# Side-chain requirements of a minibinder for a Leptospira HicB antitoxin

A helical tyrosine, lying beside a largely nonpolar strand, distinguishes this binding site on the type II toxin-antitoxin system HicB family antitoxin from Leptospira. All structures and binding effects described here are computed, and none has been measured.

Target sequence: MSHSSSIIPIHAKEFFSNNNGKILSLPVLVYRISDDEDHLIYVEVLSYGILGSGRDFQEAVDDLIETLKLYIEKVSSTPKIISVTQSSDVKIEKYKELFFKEKLNASGDNSNSKNIDELKSIDPTKLQIAI

Starting minibinder, 76 residues: PELDFDVFTREQQIKLNFLIFQLTHIGYRHGAGSARAVLNNSIADQDDPDLQAKLEAAREQILAYVQREVEELRRQ

Predicted starting complex, target first:
Amino acid sequence: MSHSSSIIPIHAKEFFSNNNGKILSLPVLVYRISDDEDHLIYVEVLSYGILGSGRDFQEAVDDLIETLKLYIEKVSSTPKIISVTQSSDVKIEKYKELFFKEKLNASGDNSNSKNIDELKSIDPTKLQIAI
Amino acid sequence: PELDFDVFTREQQIKLNFLIFQLTHIGYRHGAGSARAVLNNSIADQDDPDLQAKLEAAREQILAYVQREVEELRRQ
């Protein structure tokens, strides 16, 4: 039996953050993991590789919101010991396959300091789901 | 048997800290099986082959570290 793990993509979604007039588009992949015995739904913001999980989509989104709050607090208090980099190329490619219209940056153009600044600008309680 | 951060470069340690933080949250909310599934997927999808090999070698140490962090959170 293969030990490799793979994602099972379900949806490609777009969330919007509007904080003081700064609108930030957040590509979100909804997926399951092939060898996850709990069969959870994962919701991942591909810009930063931050994910939530749950037994269904709404629970996973609620968990994502909580994870974003915790992570923003963490990077604000300890900015020099945490990297915020976009999700893997595999997940970005699956997102593109689902929609054909992608706003994700090309791999290698990712700046940790830019990602931290963007992340700090997000108000997780005001995220809006599109599509 | 303990996770040795020194085998990772400084840039890799920063990525590892992010991963551990995320796995700890998942392990706390959903249990060790879910943390393992996410770690296995993170290793399989890793874009840097050097980091991938190091994470594969440290898989069980990472999970043990994460489980200790989860247990500490539950005592609070």

The binder's first helix sets F18 and F21 against target Y71, while its Q22, H25, R29 and H30 make polar contacts. The second helix and the following loop reach target residues including Y42, D36 and D89. Each variant is built on the best design so far and compared with it, and all mutations are in the binder.

## 1. I14M and N17G

With I14M and N17G, both in helix 1, predicted binding is stronger. Isoleucine rests against target loop residues I81, I82 and S83; methionine also reaches K80, and its backbone hydrogen-bonds to that of S83. An unbranched side chain may let the backbones approach more easily. Position 17 only trades a faint contact with target I81 for one with I82. Both mutations are carried forward, their contributions unresolved.

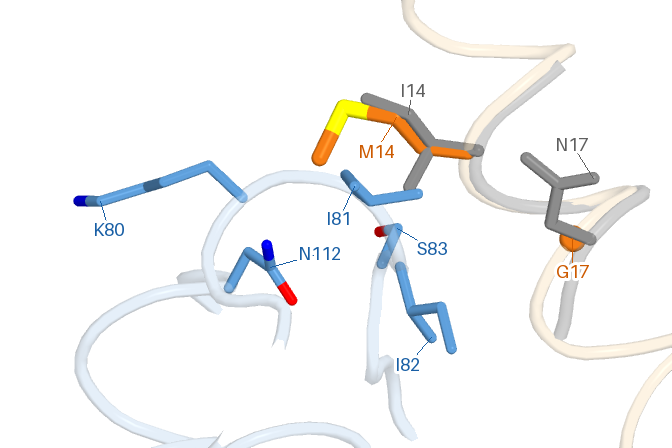
I14M and N17G beside target K80 to S83, with old side chains gray, new ones orange and target residues blue. Here and below, any dashes link polar atoms that lie close in one sampled model; the description keeps to bonds found in a majority of the models.

## 2. H25S and H30Q

Predicted affinity decreases with H25S and H30Q in helix 1. H25 hydrogen-bonds to target D63 and T67 and touches L70, whereas serine, probably too short, only grazes T67. Glutamine at 30 preserves the hydrogen bonds to target S53 and the contact with L40, making position 25 the likelier cause.

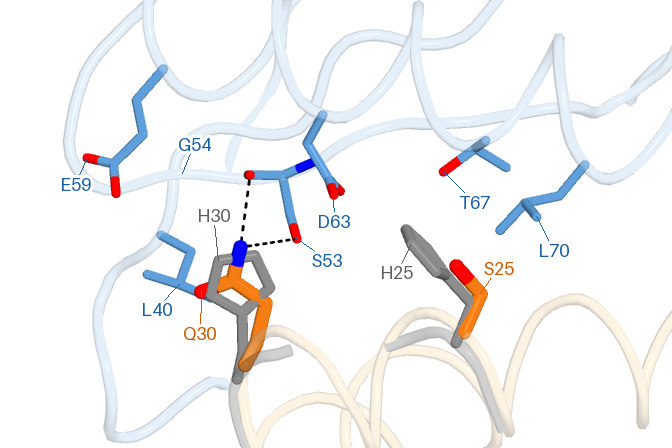
H25S and H30Q with target L40, S53, D63, T67 and L70.

## 3. Q22V and D47Y

Together, Q22V and D47Y are predicted to destabilize the complex greatly. Q22, in helix 1, hydrogen-bonds to target Y71 and the backbone of G49; valine has no polar side-chain group and retains only the contact with L51. In the binder's loop, tyrosine gives up the hold of D47 on target S88 and D89. Either loss could be responsible.

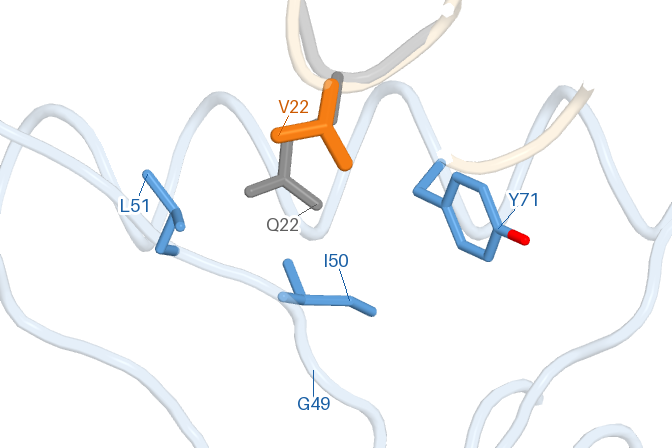
Q22V with target G49, I50, L51 and Y71.

## 4. M14V and I43E

Computed binding goes down sharply with M14V and I43E. Valine touches only S83 of the target loop and lacks the backbone hydrogen bond, perhaps because it branches so near the main chain. In helix 2, the previously unengaged position 43 gains hydrogen bonds to target S88 and a salt bridge with K91, but binder N41 and A44 lose contacts with target S5.

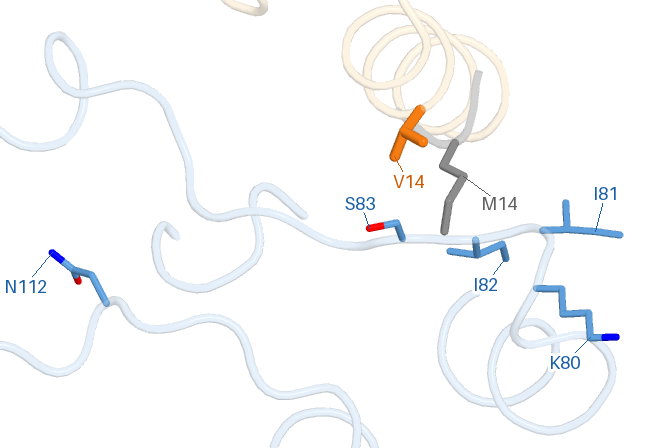
M14V beside target K80, I81, I82 and S83.

## 5. M14R and S34Y

M14R and S34Y make predicted binding much weaker. They replace the methionine on the target loop and the helix 2 serine that hydrogen-bonds to target D38. Both new side chains are larger and may fit poorly, but the binder cannot be placed reliably, so their contacts are unknown.

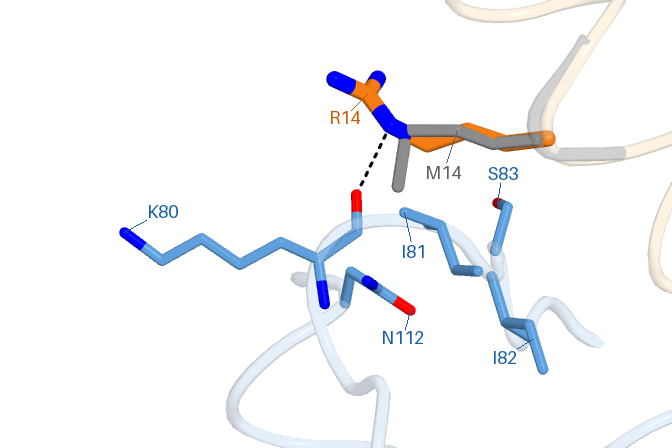
M14R with target residues K80 to S83.

## 6. F21Y and R29L

The helix 1 mutations F21Y and R29L leave predicted affinity essentially unchanged. Tyrosine keeps the ring's contacts with target Y71 and K74, though not L70. Leucine gives up the arginine's salt bridge and only brushes target D63. The contacts do not explain why these losses cost so little, and neither mutation is kept.

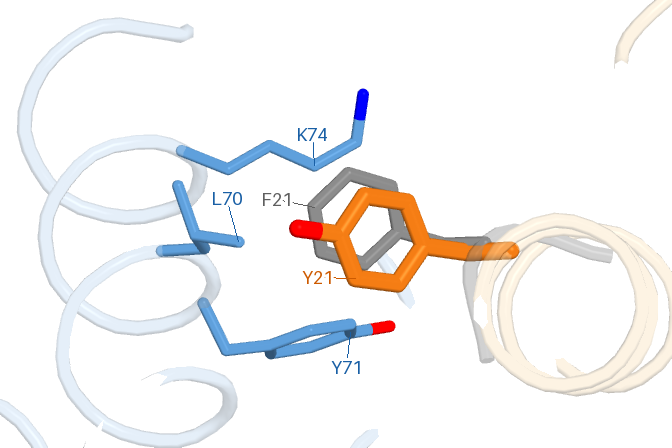
F21Y with target L70, Y71 and K74.

## 7. H30L and V38E

With H30L and V38E, predicted affinity decreases steeply. No dependable arrangement of the complex emerges, so any explanation rests on the former contacts. Leucine cannot reproduce the hydrogen bonds from H30 to target S53, and glutamate puts a charge where V38, in helix 2, lies against the ring of target Y42.

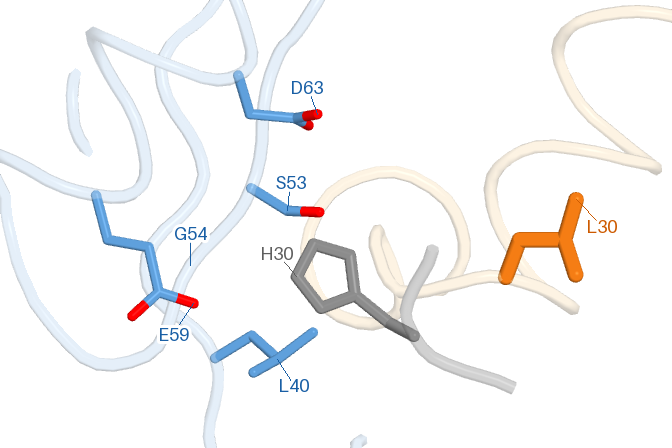
H30L laid onto the earlier design's pose, with target L40, S53 and G54.

## 8. H25M and A37E

H25M and A37E are predicted to destabilize the complex severely. The binder's placement is again too uncertain to assign contacts. Methionine lacks the ring nitrogens with which H25 bonds to target D63 and T67, and glutamate may be repelled by target D36, which A37 touches from helix 2.

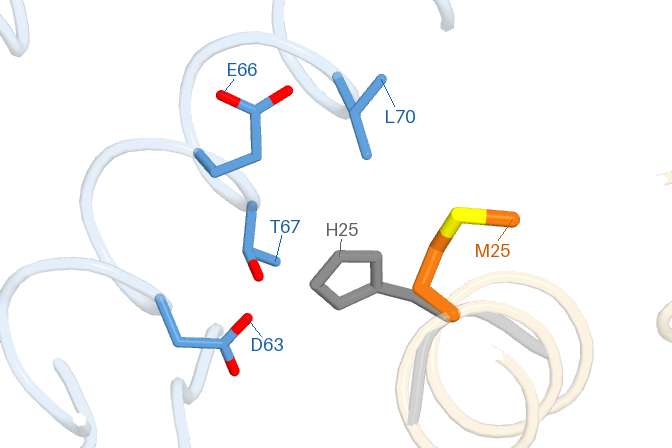
H25M laid onto the earlier design's pose, with target D63, E66, T67 and L70.

## 9. M14G and R29K

Computed binding goes up with M14G and R29K. Glycine sheds all the methionine's packing yet keeps the backbone hydrogen bond with target S83, suggesting that this bond matters more than bulk. Arginine at 29 pairs only with target D63, whereas lysine bridges D63 and E66, acidic neighbours one helical turn apart. The pair enters the best design so far.

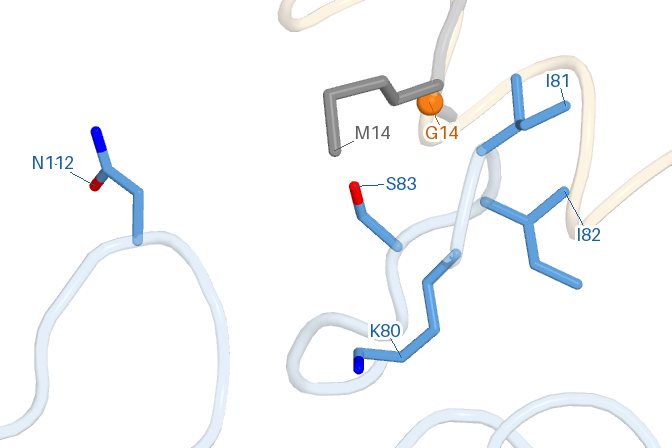
M14G beside target residues K80 to S83.

## 10. D45H and Q52R

Predicted binding is about the same with D45H and Q52R. In helix 2, histidine keeps the aspartate's contact with target V90, touches S6 and hydrogen-bonds to the backbone of S5. In helix 3, arginine loses the glutamine's hydrogen bond to target H3. Gain and loss may cancel, and the variant is set aside.

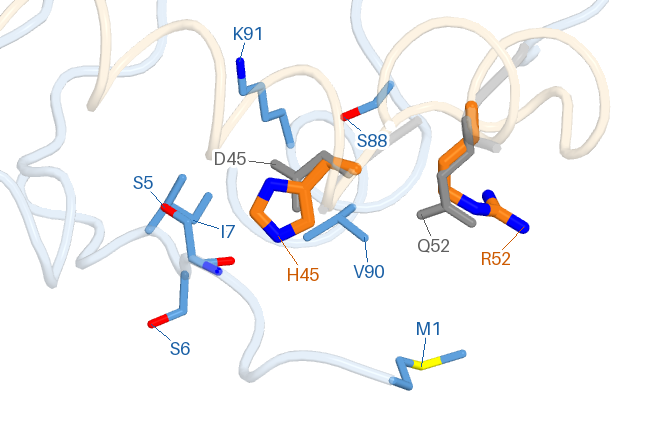
D45H and Q52R with target S5, S6 and V90.

## 11. G14T and Q22V

Combining G14T with Q22V makes predicted binding far weaker. Threonine, branched like valine, touches target S83 without the backbone hydrogen bond that glycine makes. V22 rests on target L51 but cannot replace the glutamine's bonds to the backbone of G49 and L51. This echoes variants 3 and 4, although neither mutation is tested alone.

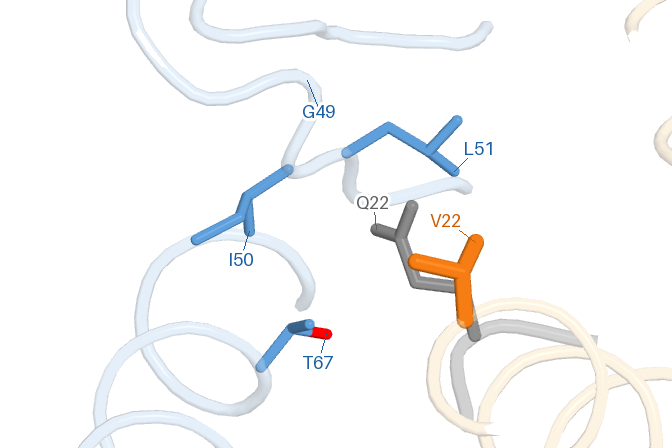
Q22V with target G49, I50, L51 and T67.

## 12. A37K and R59V

A37K and R59V bring a large decrease in predicted affinity. Lysine keeps the alanine's contact with target D36 and adds a hydrogen bond to the backbone of D35, while valine, in helix 3, loses only a glancing contact with target S2. Binder N41 and A44 lose contacts with target S5, hinting that helix 2 shifts, but the size of the effect is not well explained.

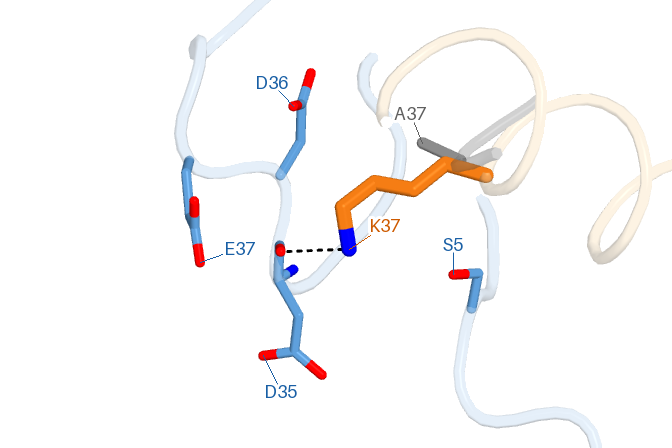
A37K with target S5, D35, D36 and E37.

## 13. G17N and G27H

G17N and G27H, in helix 1, are predicted to stabilize the complex. Where glycine only skims target I82, the restored asparagine lies against it and hydrogen-bonds to the backbone of I81. Position 27 has no persistent target contact before or after. The contacts point to N17, though replacing either glycine could also steady the helix. Both mutations are carried forward.

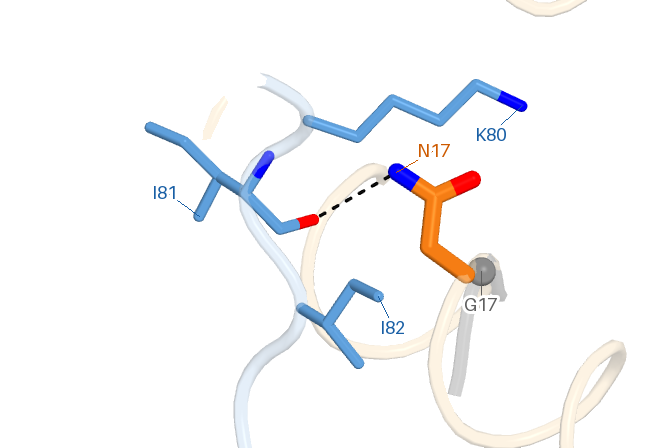
G17N beside target K80, I81 and I82.

## 14. R10A and I26L

Computed binding holds roughly level with R10A and I26L in helix 1. Alanine removes a marginal contact with target I81. Isoleucine at 26 lightly touches target L51 and S53, and leucine meets Y42 and S53 just as lightly. Little changes at the interface, and the best design so far stands.

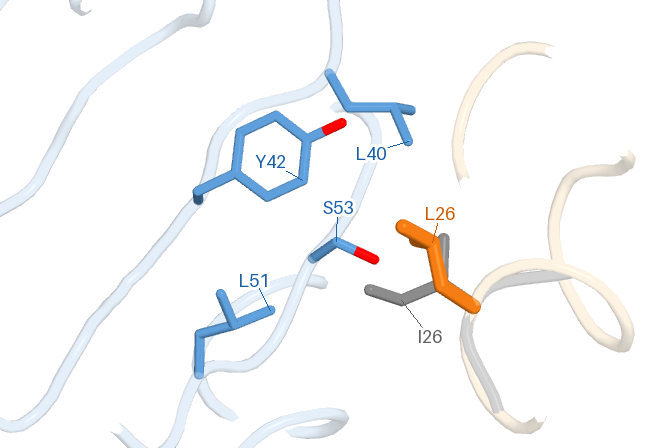
I26L with target L40, Y42, L51 and S53.

## 15. I26W and D47S

With I26W and D47S, computed binding goes down steeply. Tryptophan presses against target Y42, L51, G52 and S53, where isoleucine makes little contact, but binder K15, N17 and F18 lose contacts with the target loop around S83. The large ring may displace helix 1. Serine also loses the aspartate's contacts with target S88 and D89, so the cause may be shared.

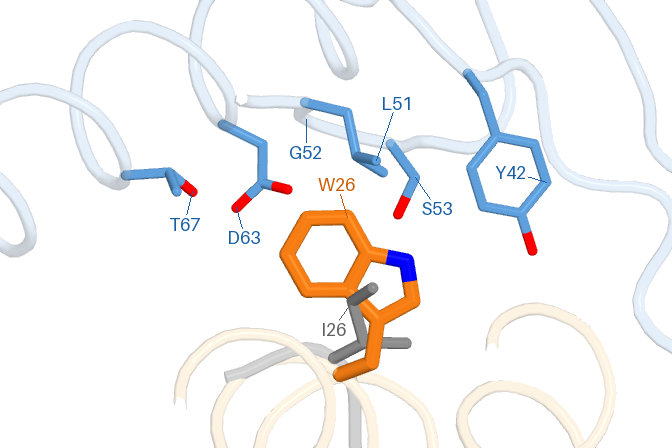
I26W with target Y42, L51, G52 and S53.

## 16. R36A and A44T

R36A and A44T, in helix 2, have no appreciable effect on predicted affinity. Neither residue at 36 engages the target steadily. Threonine keeps the alanine's contact with target S5 and adds a hydrogen bond to its backbone, perhaps only replacing one made with water. The mutations are not retained.

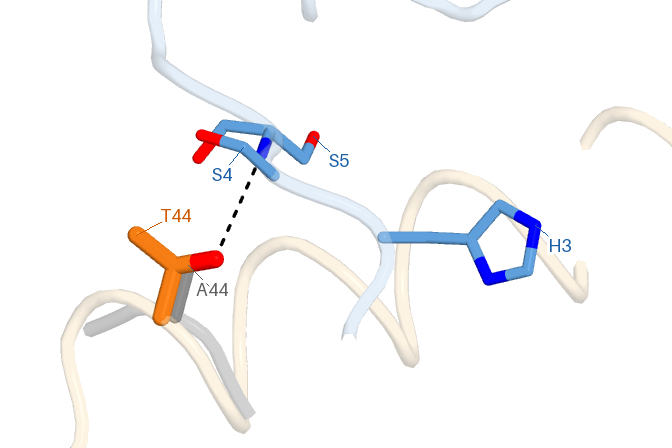
A44T with target H3, S4 and S5.

## 17. N41D and D47F

Predicted binding is weaker with N41D and D47F. Position 41, in helix 2, exchanges contact with target I33 for a salt bridge with K91. Phenylalanine loses the contacts of D47 with target S88 and D89, including the hydrogen bond to the D89 backbone. Binder A44 and D45 also part from target S5 and V90, and the new charge pair apparently cannot compensate.

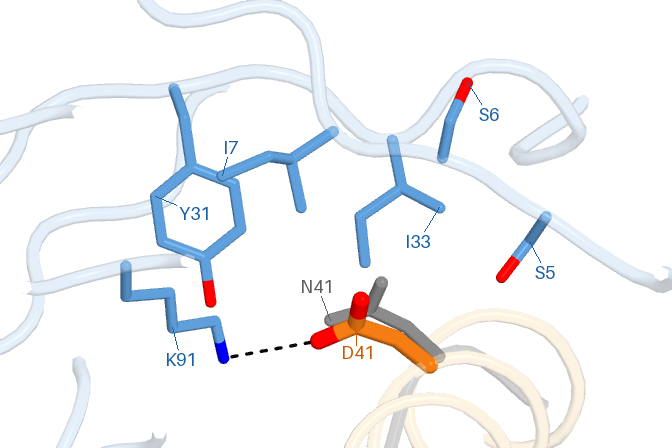
N41D with target S5, I33 and K91.

## The resulting design and the target's preferences

Variant 13 is the best overall. It differs from the start by I14G, G27H and R29K, and its predicted binding is much stronger.

Final sequence: PELDFDVFTREQQGKLNFLIFQLTHIHYKHGAGSARAVLNNSIADQDDPDLQAKLEAAREQILAYVQREVEELRRQ

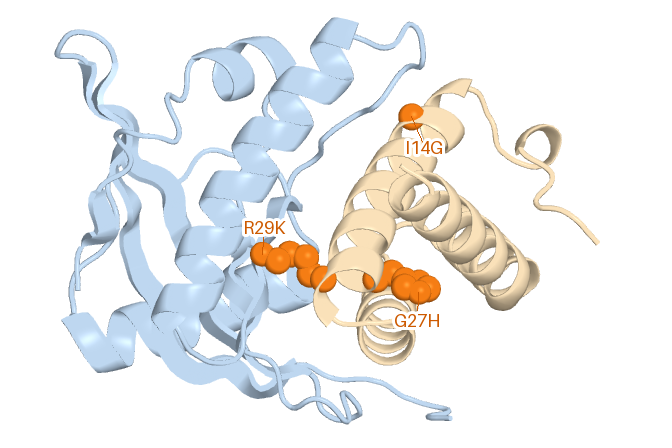
The final complex, with the target pale blue, the binder pale orange and side chains that differ from the start as orange spheres.

The predictions favor an interface carried mainly by binder helix 1. Aromatic rings at 18 and 21 flank target Y71, although F18 is never varied. Glutamine at 22 bonds to the target strand's backbone, histidine at 25 to D63 and T67, and histidine at 30 to S53. Lysine at 29 suits target D63 and E66, though a variant without a charge there fares about as well as one with arginine. At the target loop, the favored combination is asparagine at 17 with a residue at 14 that permits the backbone bond to S83, as glycine and methionine do.

Beyond helix 1, the predictions favor keeping the binder's small S34, A37 and V38, together with N41 and D47, even though D47 lies near the like charge of target D89. They argue against β-branched residues or arginine at 14, valine at 22, serine or methionine at 25, tryptophan at 26, leucine at 30, and bulky or charged residues at 34, 37 and 38. Because the mutations come in pairs, each preference is an inference. Overall, preserving hydrogen bonds to this target's backbone appears more valuable than adding bulk.